The target was a bacterial peptidyl-prolyl cis-trans isomerase.

Target sequence: MKLKLSLLLSLFAFILFSSCNEEETFDEKWKLDNEAQFSKISSNSEYSKINSTSGIGFIMYKVIESGEGEVSPIFTDVVKVRYTGWYKSDWTKPDKYNDDKGNVIINKVVFDTTSKNDVPRSFSVNGVVDGFSTALQHMKVGDKWEVWMPWRLAYGVTGKGNIPGYTTLVFEIELVEIVE

Starting binder: LTEEELRAEIQAIIEVLKAILQSINAILGYLTAQIAKNSGGKYYDDDDYDDLYDFYYYDPDDENAGELGEIFDILVAIREELLEIIAVLESILR

Predicted structure:
Amino acid sequence: MKLKLSLLLSLFAFILFSSCNEEETFDEKWKLDNEAQFSKISSNSEYSKINSTSGIGFIMYKVIESGEGEVSPIFTDVVKVRYTGWYKSDWTKPDKYNDDKGNVIINKVVFDTTSKNDVPRSFSVNGVVDGFSTALQHMKVGDKWEVWMPWRLAYGVTGKGNIPGYTTLVFEIELVEIVE
Amino acid sequence: LTEEELRAEIQAIIEVLKAILQSINAILGYLTAQIAKNSGGKYYDDDDYDDLYDFYYYDPDDENAGELGEIFDILVAIREELLEIIAVLESILR
Repeated sequence: MKLKLSLLLSLFAFILFSSCNEEETFDEKWKLDNEAQFSKISSNSEYSKINSTSGIGFIMYKVIESGEGEVSPIFTDVVKVRYTGWYKSDWTKPDKYNDDKGNVIINKVVFDTTSKNDVPRSFSVNGVVDGFSTALQHMKVGDKWEVWMPWRLAYGVTGKGNIPGYTTLVFEIELVEIVE
Repeated sequence: LTEEELRAEIQAIIEVLKAILQSINAILGYLTAQIAKNSGGKYYDDDDYDDLYDFYYYDPDDENAGELGEIFDILVAIREELLEIIAVLESILR
């Protein structure tokens, strides 16, 4: 038992340090730009703050539509949601703009969405990113929120797929149903 | 302790366990990404994966998983036990 616990503790330490064995380009400007954008939203009185259940940060949200439900999901529930997740390649620019050469730039990067067929998707509340899980546990059935998540409550330093590390994420979330 | 105080303590324990589970999810996601990177990215297919999940399971037959795969499996087992404990504690509060 002592050896297995020590192995687990050593493995946690190795996980935290093993990412340093590869030379990866760190984009400090990207990190600072994303943090600045979240800070700007955090200071905007149109948004409300919710502390994460993990204790490592908070989300900001705005109510787009209020539902008529009275119950919020709990951590062990499965929910059905409609959502669109996005970020901006340049947070200082509009969703779409012309660059200095007249090219049209699509600045809003939608990385996941249910809008193609509008069918809700099922998710375990405890299996999605921290910021999304936090939002769900405060939403009522029928609610639609715009939710801003700092990178610590999203995909962290590594990112996921085409989402870079250190990225502030925005979700429009509709809570359609609490399955159980 | 009074019943009210006991319920408050159980709720506080649930919140700590949720925080630990969210940390495990993030570590699992990091491990899957590292295993995939070591395997030339063969798990990445945007059409087959929802980006909303914190982590995906690695291929247990992936020879490049190695020690990272062993850590992943241990953490999944711990995660499952935490979920069971949280469910029991929540049932007590109902």

All structures here were computed, and every change in binding reflects a model's prediction for that mutant rather than a measurement.

## D50H and Y53R

The first mutant combined D50H and Y53R, and it was predicted to bind far more tightly than the starting design. Both positions lay in the binder's loop. D50 had formed a salt bridge with target R121, but also sat near the like charge of target D112. Histidine hydrogen-bonded to R121 without that repulsion. R53 kept tyrosine's contact with target F123 and added a hydrogen bond to the backbone of target S122. The whole binder shifted too, and neither mutation could be credited alone. This became the working design.

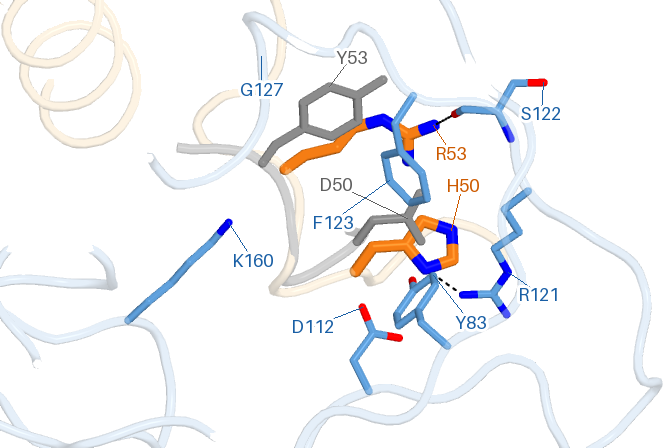
D50H and Y53R, with old side chains in gray, new ones in orange, and target residues including D112, R121, S122 and F123 in blue. In every panel, a dashed line is a polar contact in that particular model; the text counts only contacts that most of the models share.

## Y49F, D51A and R79H

The mutant with Y49F, D51A and R79H bound far worse, according to the prediction. The model could not place it reliably, so we had only the old contacts to go on. In the binder's loop, Y49 had no lasting partner, while the backbone of D51 bonded to target Y155 and K160. In helix 2, R79 had hydrogen-bonded to target N126, which a shorter histidine might have failed to reach.

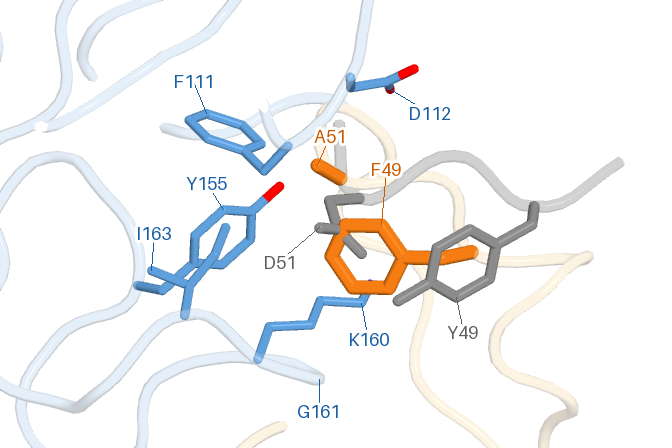
D51A and Y49F, shown with target F111, D112, Y155 and K160.

## E15N, N25V and D51I

Relative to the working design, E15N, N25V and D51I made the predicted interaction weaker. In helix 1, position 15 only grazed the target before and after, while valine gave up the hydrogen bond from N25 to the backbone of target N126. In the loop, I51 gained contacts with target F111 and D112. The lost bond may have outweighed that packing, although the effects could not be separated.

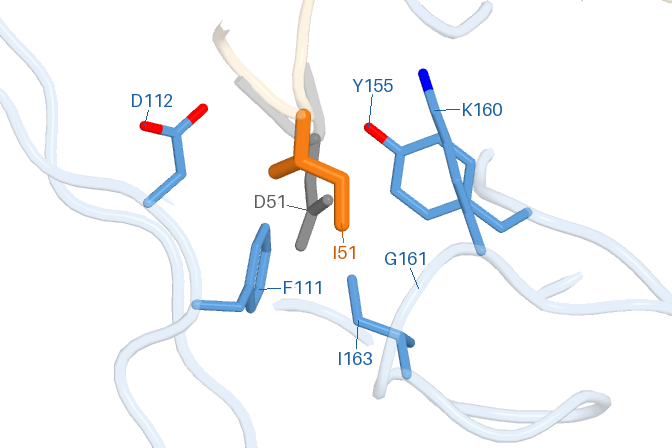
D51I among target F111, D112, Y155, K160 and I163.

## R53M

The complex bearing R53M was expected to be looser than that of the working design. Methionine dropped the hydrogen bonds to target S122 and K160 and reached target F132 and F171, part of the pocket around binder L52. As the binder shifted, L52 lost target Y83 and F123, and binder D54 lost its backbone bond to target G127. The flexible, greasy side chain may have competed with its own neighbor for the pocket.

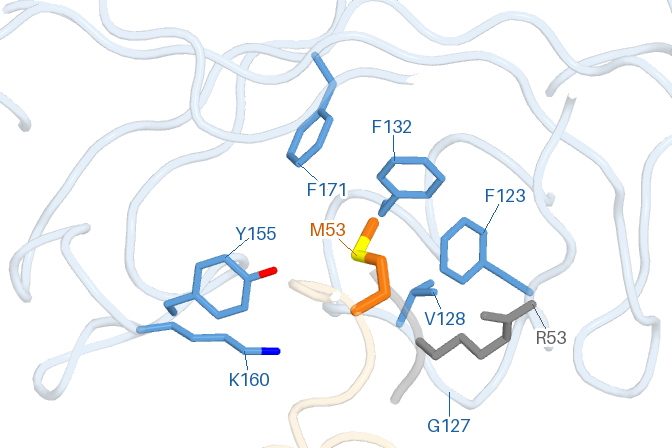
R53M with target F123, F132, K160 and F171.

## E15Y and H50D

With E15Y and H50D, predicted recognition of the target was poorer. Tyrosine lay against target T53, S54 and G55, which glutamate had only brushed. Meanwhile, the restored D50 lost histidine's hold on target R121 and merely skimmed target F111 and D112. That loss in the loop was a plausible cause, but a cost from tyrosine could not be excluded.

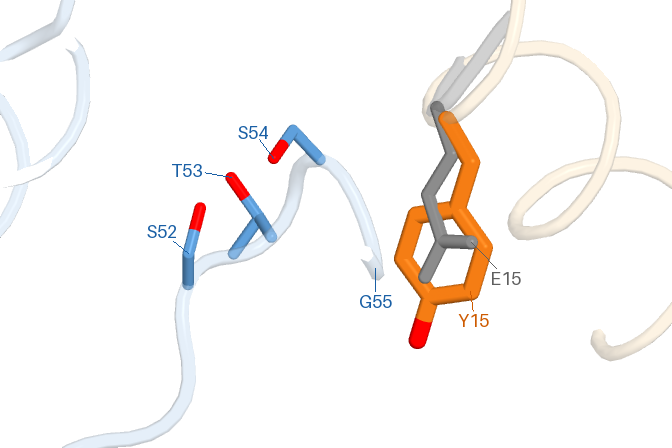
E15Y beside target S52, T53, S54 and G55, with the old binder laid onto the new pose.

## D51P

Next came D51P alone, and the result was a tighter predicted binder than the working design. Proline preserved the backbone hydrogen bonds to target Y155 and K160, and traded contact with target I163 for F111 and D112. Nearby, binder D54 gained bonds to target V128 and K160. Proline restricts the backbone and carries no charge, so it may have steadied the loop while sitting more comfortably beside the acidic D112. The mutation was carried forward.

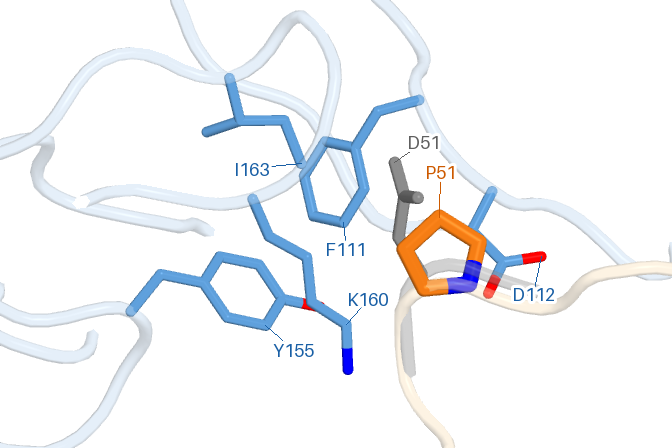
D51P with target F111, D112, Y155, K160 and I163.

## Y56N

The Y56N mutant probably bound worse, going by the model. Neither side chain at this loop position made lasting contact with the target. Elsewhere, binder L52 gained a backbone bond to target V129, but binder D54 lost its bonds to target V128 and V129, and binder K18 lost its bond to target Q137. Perhaps tyrosine had helped indirectly, by supporting the loop's shape.

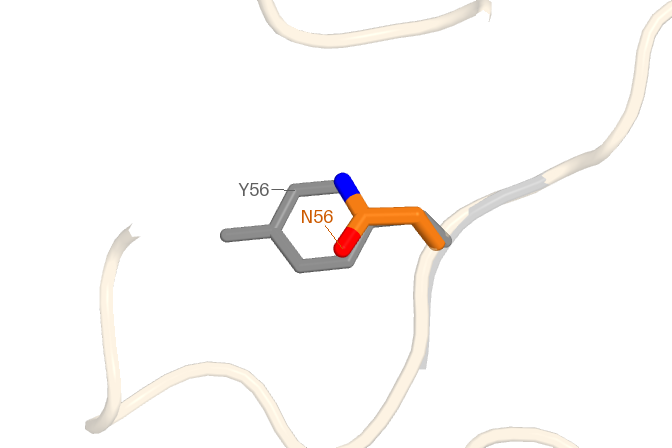
Y56N, with the old binder laid onto the new pose and no target residue near enough to draw.

## S23R

Compared with the working design, S23R weakened the modelled interaction. Neither serine nor arginine at this helix 1 position engaged the target steadily, so direct contacts did not explain the result. Binder L52 again gained its bond to target V129, while binder K18, L21 and D54 lost contacts with target T53, N126 and the backbone of V128, respectively.

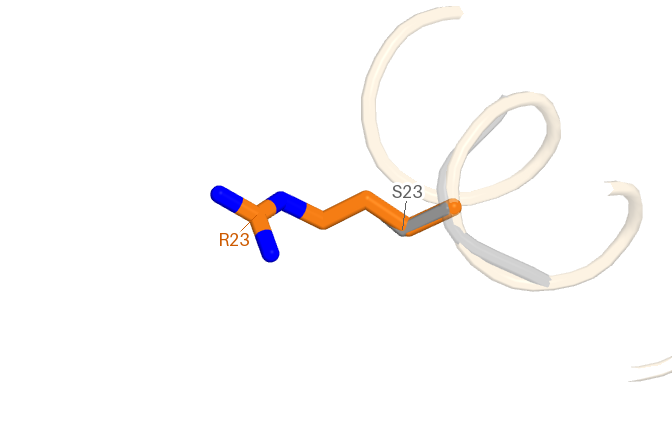
S23R, with the old binder overlaid on the new pose and no target residue within drawing range.

## A19Y, P51W and R79N

The complex carrying A19Y, P51W and R79N was predicted to be far looser, and the model found no trustworthy arrangement for it. Binder A19 had rested against target I56, and binder P51 against target F111 and D112, so large aromatic rings may have crowded either site. Asparagine may also have been too short to replace the bonds from R79 to target N126. Any of these could have contributed.

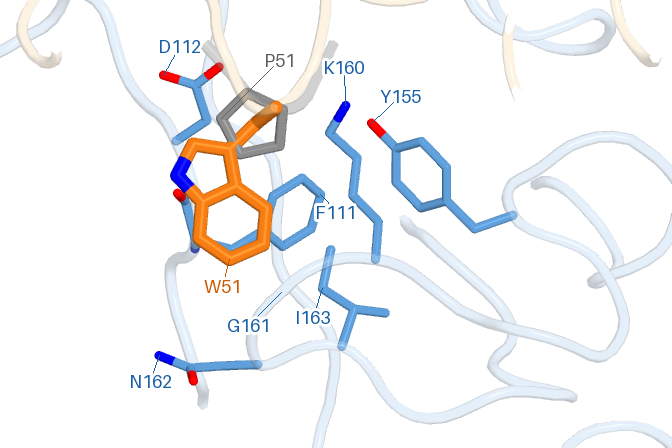
P51W with target F111, D112, Y155 and K160 through I163.

## L21V, L52I and D54A

In the mutant with L21V, L52I and D54A, computed recognition of the target was better. In helix 1, V21 kept target F75 but let go of target N126. In the loop, I52 filled the same pocket as leucine, formed by target Y83, F123, V128, F132 and F171, while its backbone bond switched from target Y155 to V129. A54 shed aspartate's side-chain hydrogen bonds yet retained the backbone bond to target G127. Removing a charge beside a hydrophobic pocket may have helped, though that was not isolated. All three entered the working design.

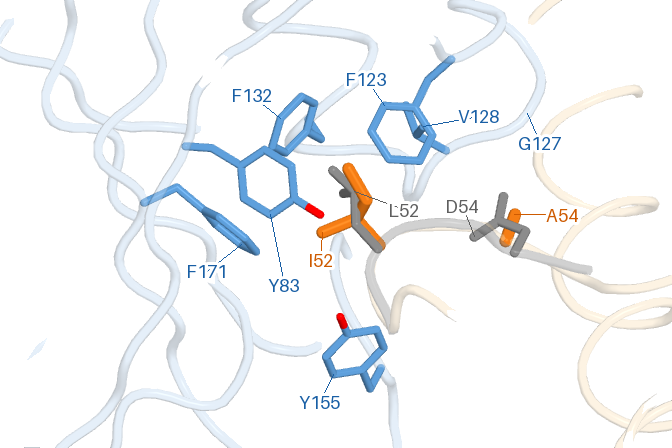
L52I and D54A with target Y83, F123, G127, V128, F132 and F171.

## H50Q, P51I and I86H

Here the mutations were H50Q, P51I and I86H, and they gave a far looser binder in the prediction. Q50 lost the hydrogen bond to target R121, and I51 lost both the contact with target D112 and the backbone bond to target K160. In helix 2, H86 still touched target F75 and T76, but with a more polar side chain. The contacts suggested a loop losing its grip, without singling out one mutation.

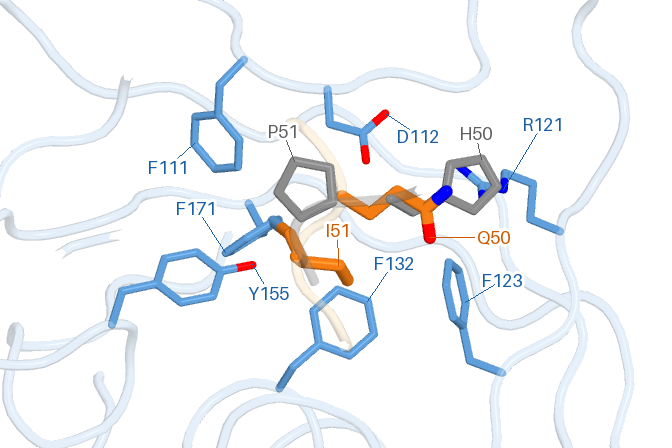
P51I and H50Q with target F111, D112, R121, F123 and Y155.

## I52L

The I52L mutant was expected to bind about equally well. Leucine met the same pocket residues and kept the backbone bond to target V129, so the pocket appeared to accept either isomer. This also suggested that the earlier gain owed more to L21V, D54A or both. The working design kept isoleucine.

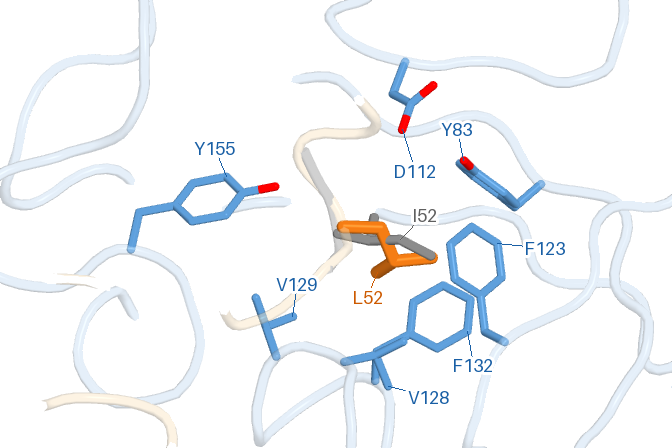
I52L among target Y83, F123, V128, V129 and F132.

## R53Y

Relative to the working design, R53Y left the predicted interaction neither stronger nor weaker. Tyrosine, like arginine, leaned on target F123 and bonded through its backbone to target K160. The positive charge therefore seemed dispensable here, and unlike methionine, tyrosine stayed clear of target F132 and F171. Arginine was retained.

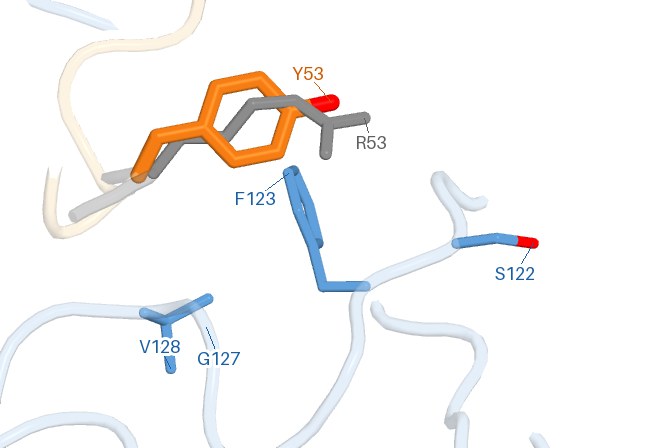
R53Y beside target S122, F123, G127 and V128.

## Q22M, H50P and I52L

The modelled complex with Q22M, H50P and I52L was likely about as tight as that of the working design. In helix 1, M22 added contacts with target T53 and F75. In the loop, P50 lost target R121 but kept F123, and L52 occupied the usual pocket. Gains and losses may have cancelled, or each may have mattered little. None was carried forward.

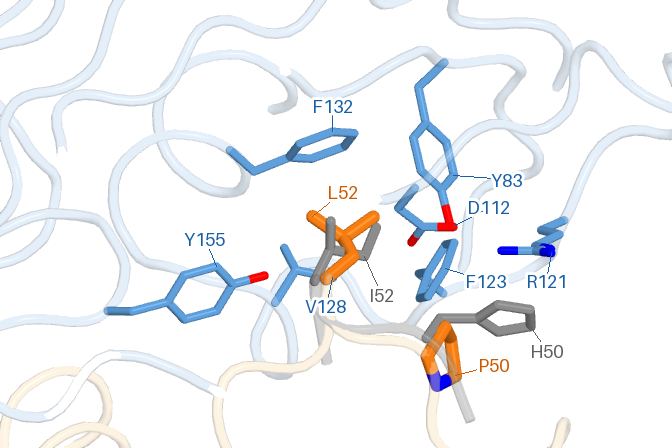
I52L and H50P with target Y83, R121, F123, V128 and F132.

## S23R in a different background

When S23R was tried on the design now carrying V21, I52 and A54, predicted recognition was essentially unchanged. This time arginine reached the backbone of target S54, but the new hydrogen bond brought no clear benefit, and serine stayed. The same mutation had been unfavorable earlier, so its effect appeared to depend on the surrounding sequence.

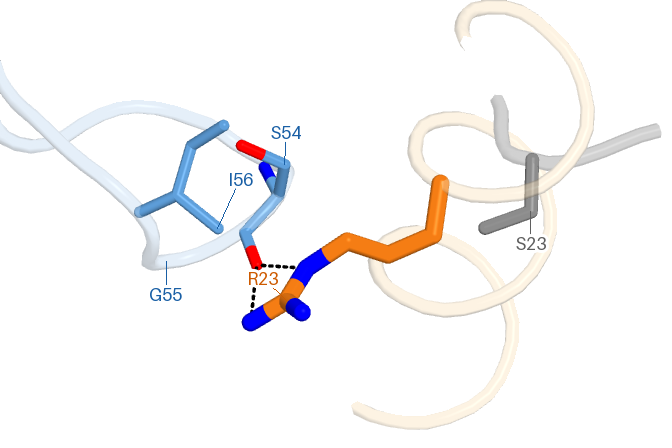
S23R beside target S54, G55 and I56.

## R53N

With R53N under evaluation, the binder was computed to be about as tight as the working design. Asparagine lost the contact with target F123 but kept its backbone bond to target K160, which methionine had lost. At this position, backbone placement seemed to matter more than side-chain packing. The working design stayed as it was.

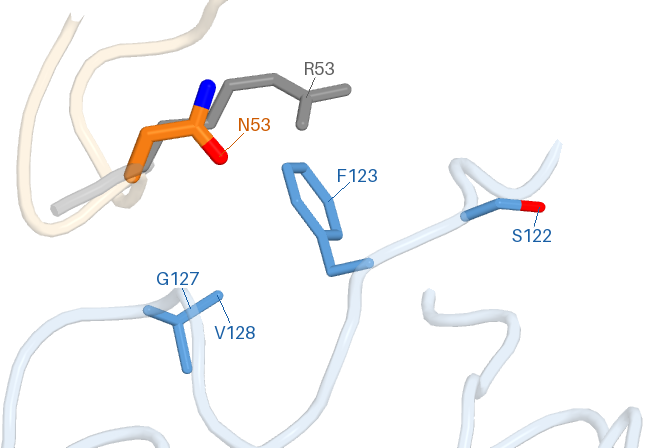
R53N with target S122, F123, G127 and V128.

## H50D

The H50D mutant bound about equally well, by the model's estimate. Aspartate formed a salt bridge with target R121 and touched target F123, possibly offsetting repulsion from target D112. When paired with E15Y in an earlier design, it had failed to hold R121. Histidine remained, though it offered no clear advantage in this setting.

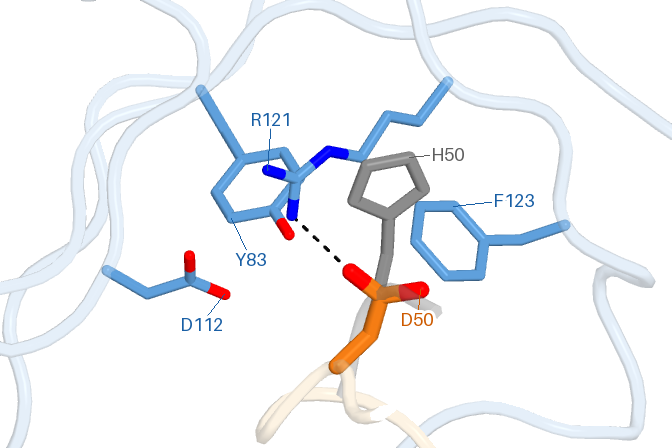
H50D with target Y83, D112, R121 and F123.

## The overall design

The best design carried L21V, D50H, D51P, L52I, Y53R and D54A, and was predicted to bind far better than the start.

Final sequence: LTEEELRAEIQAIIEVLKAIVQSINAILGYLTAQIAKNSGGKYYDDDDYHPIRAFYYYDPDDENAGELGEIFDILVAIREELLEIIAVLESILR

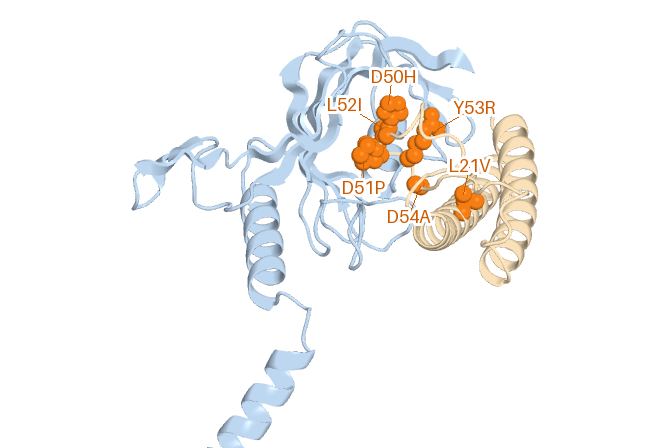
The whole final complex, with the target in pale blue, the binder in pale orange, and side chains that differ from the start as orange spheres.

So what did this target want from a binder? The predictions favored a loop that placed leucine or isoleucine at binder position 52 in the target's aromatic pocket, held by backbone hydrogen bonds to target G127, V129, Y155 and K160. Proline was favored at binder position 51, the only mutation to improve the design on its own. Histidine or aspartate served at 50 when it engaged target R121, and 53 accepted arginine, tyrosine or asparagine. Alanine at 54 and valine at 21 were favored together.

On the helices, the favored design covered target F75 with binder K18 and the hydrophobic V21, L83 and I86, while the polar N25 and R79 hydrogen-bonded to target N126. The predictions argued against methionine at binder position 53 and asparagine at 56, even though Y56 had no steady partner when it was replaced. Mutants that replaced N25 or R79, or put isoleucine or tryptophan at 51, also fared worse, although those changes always came with others.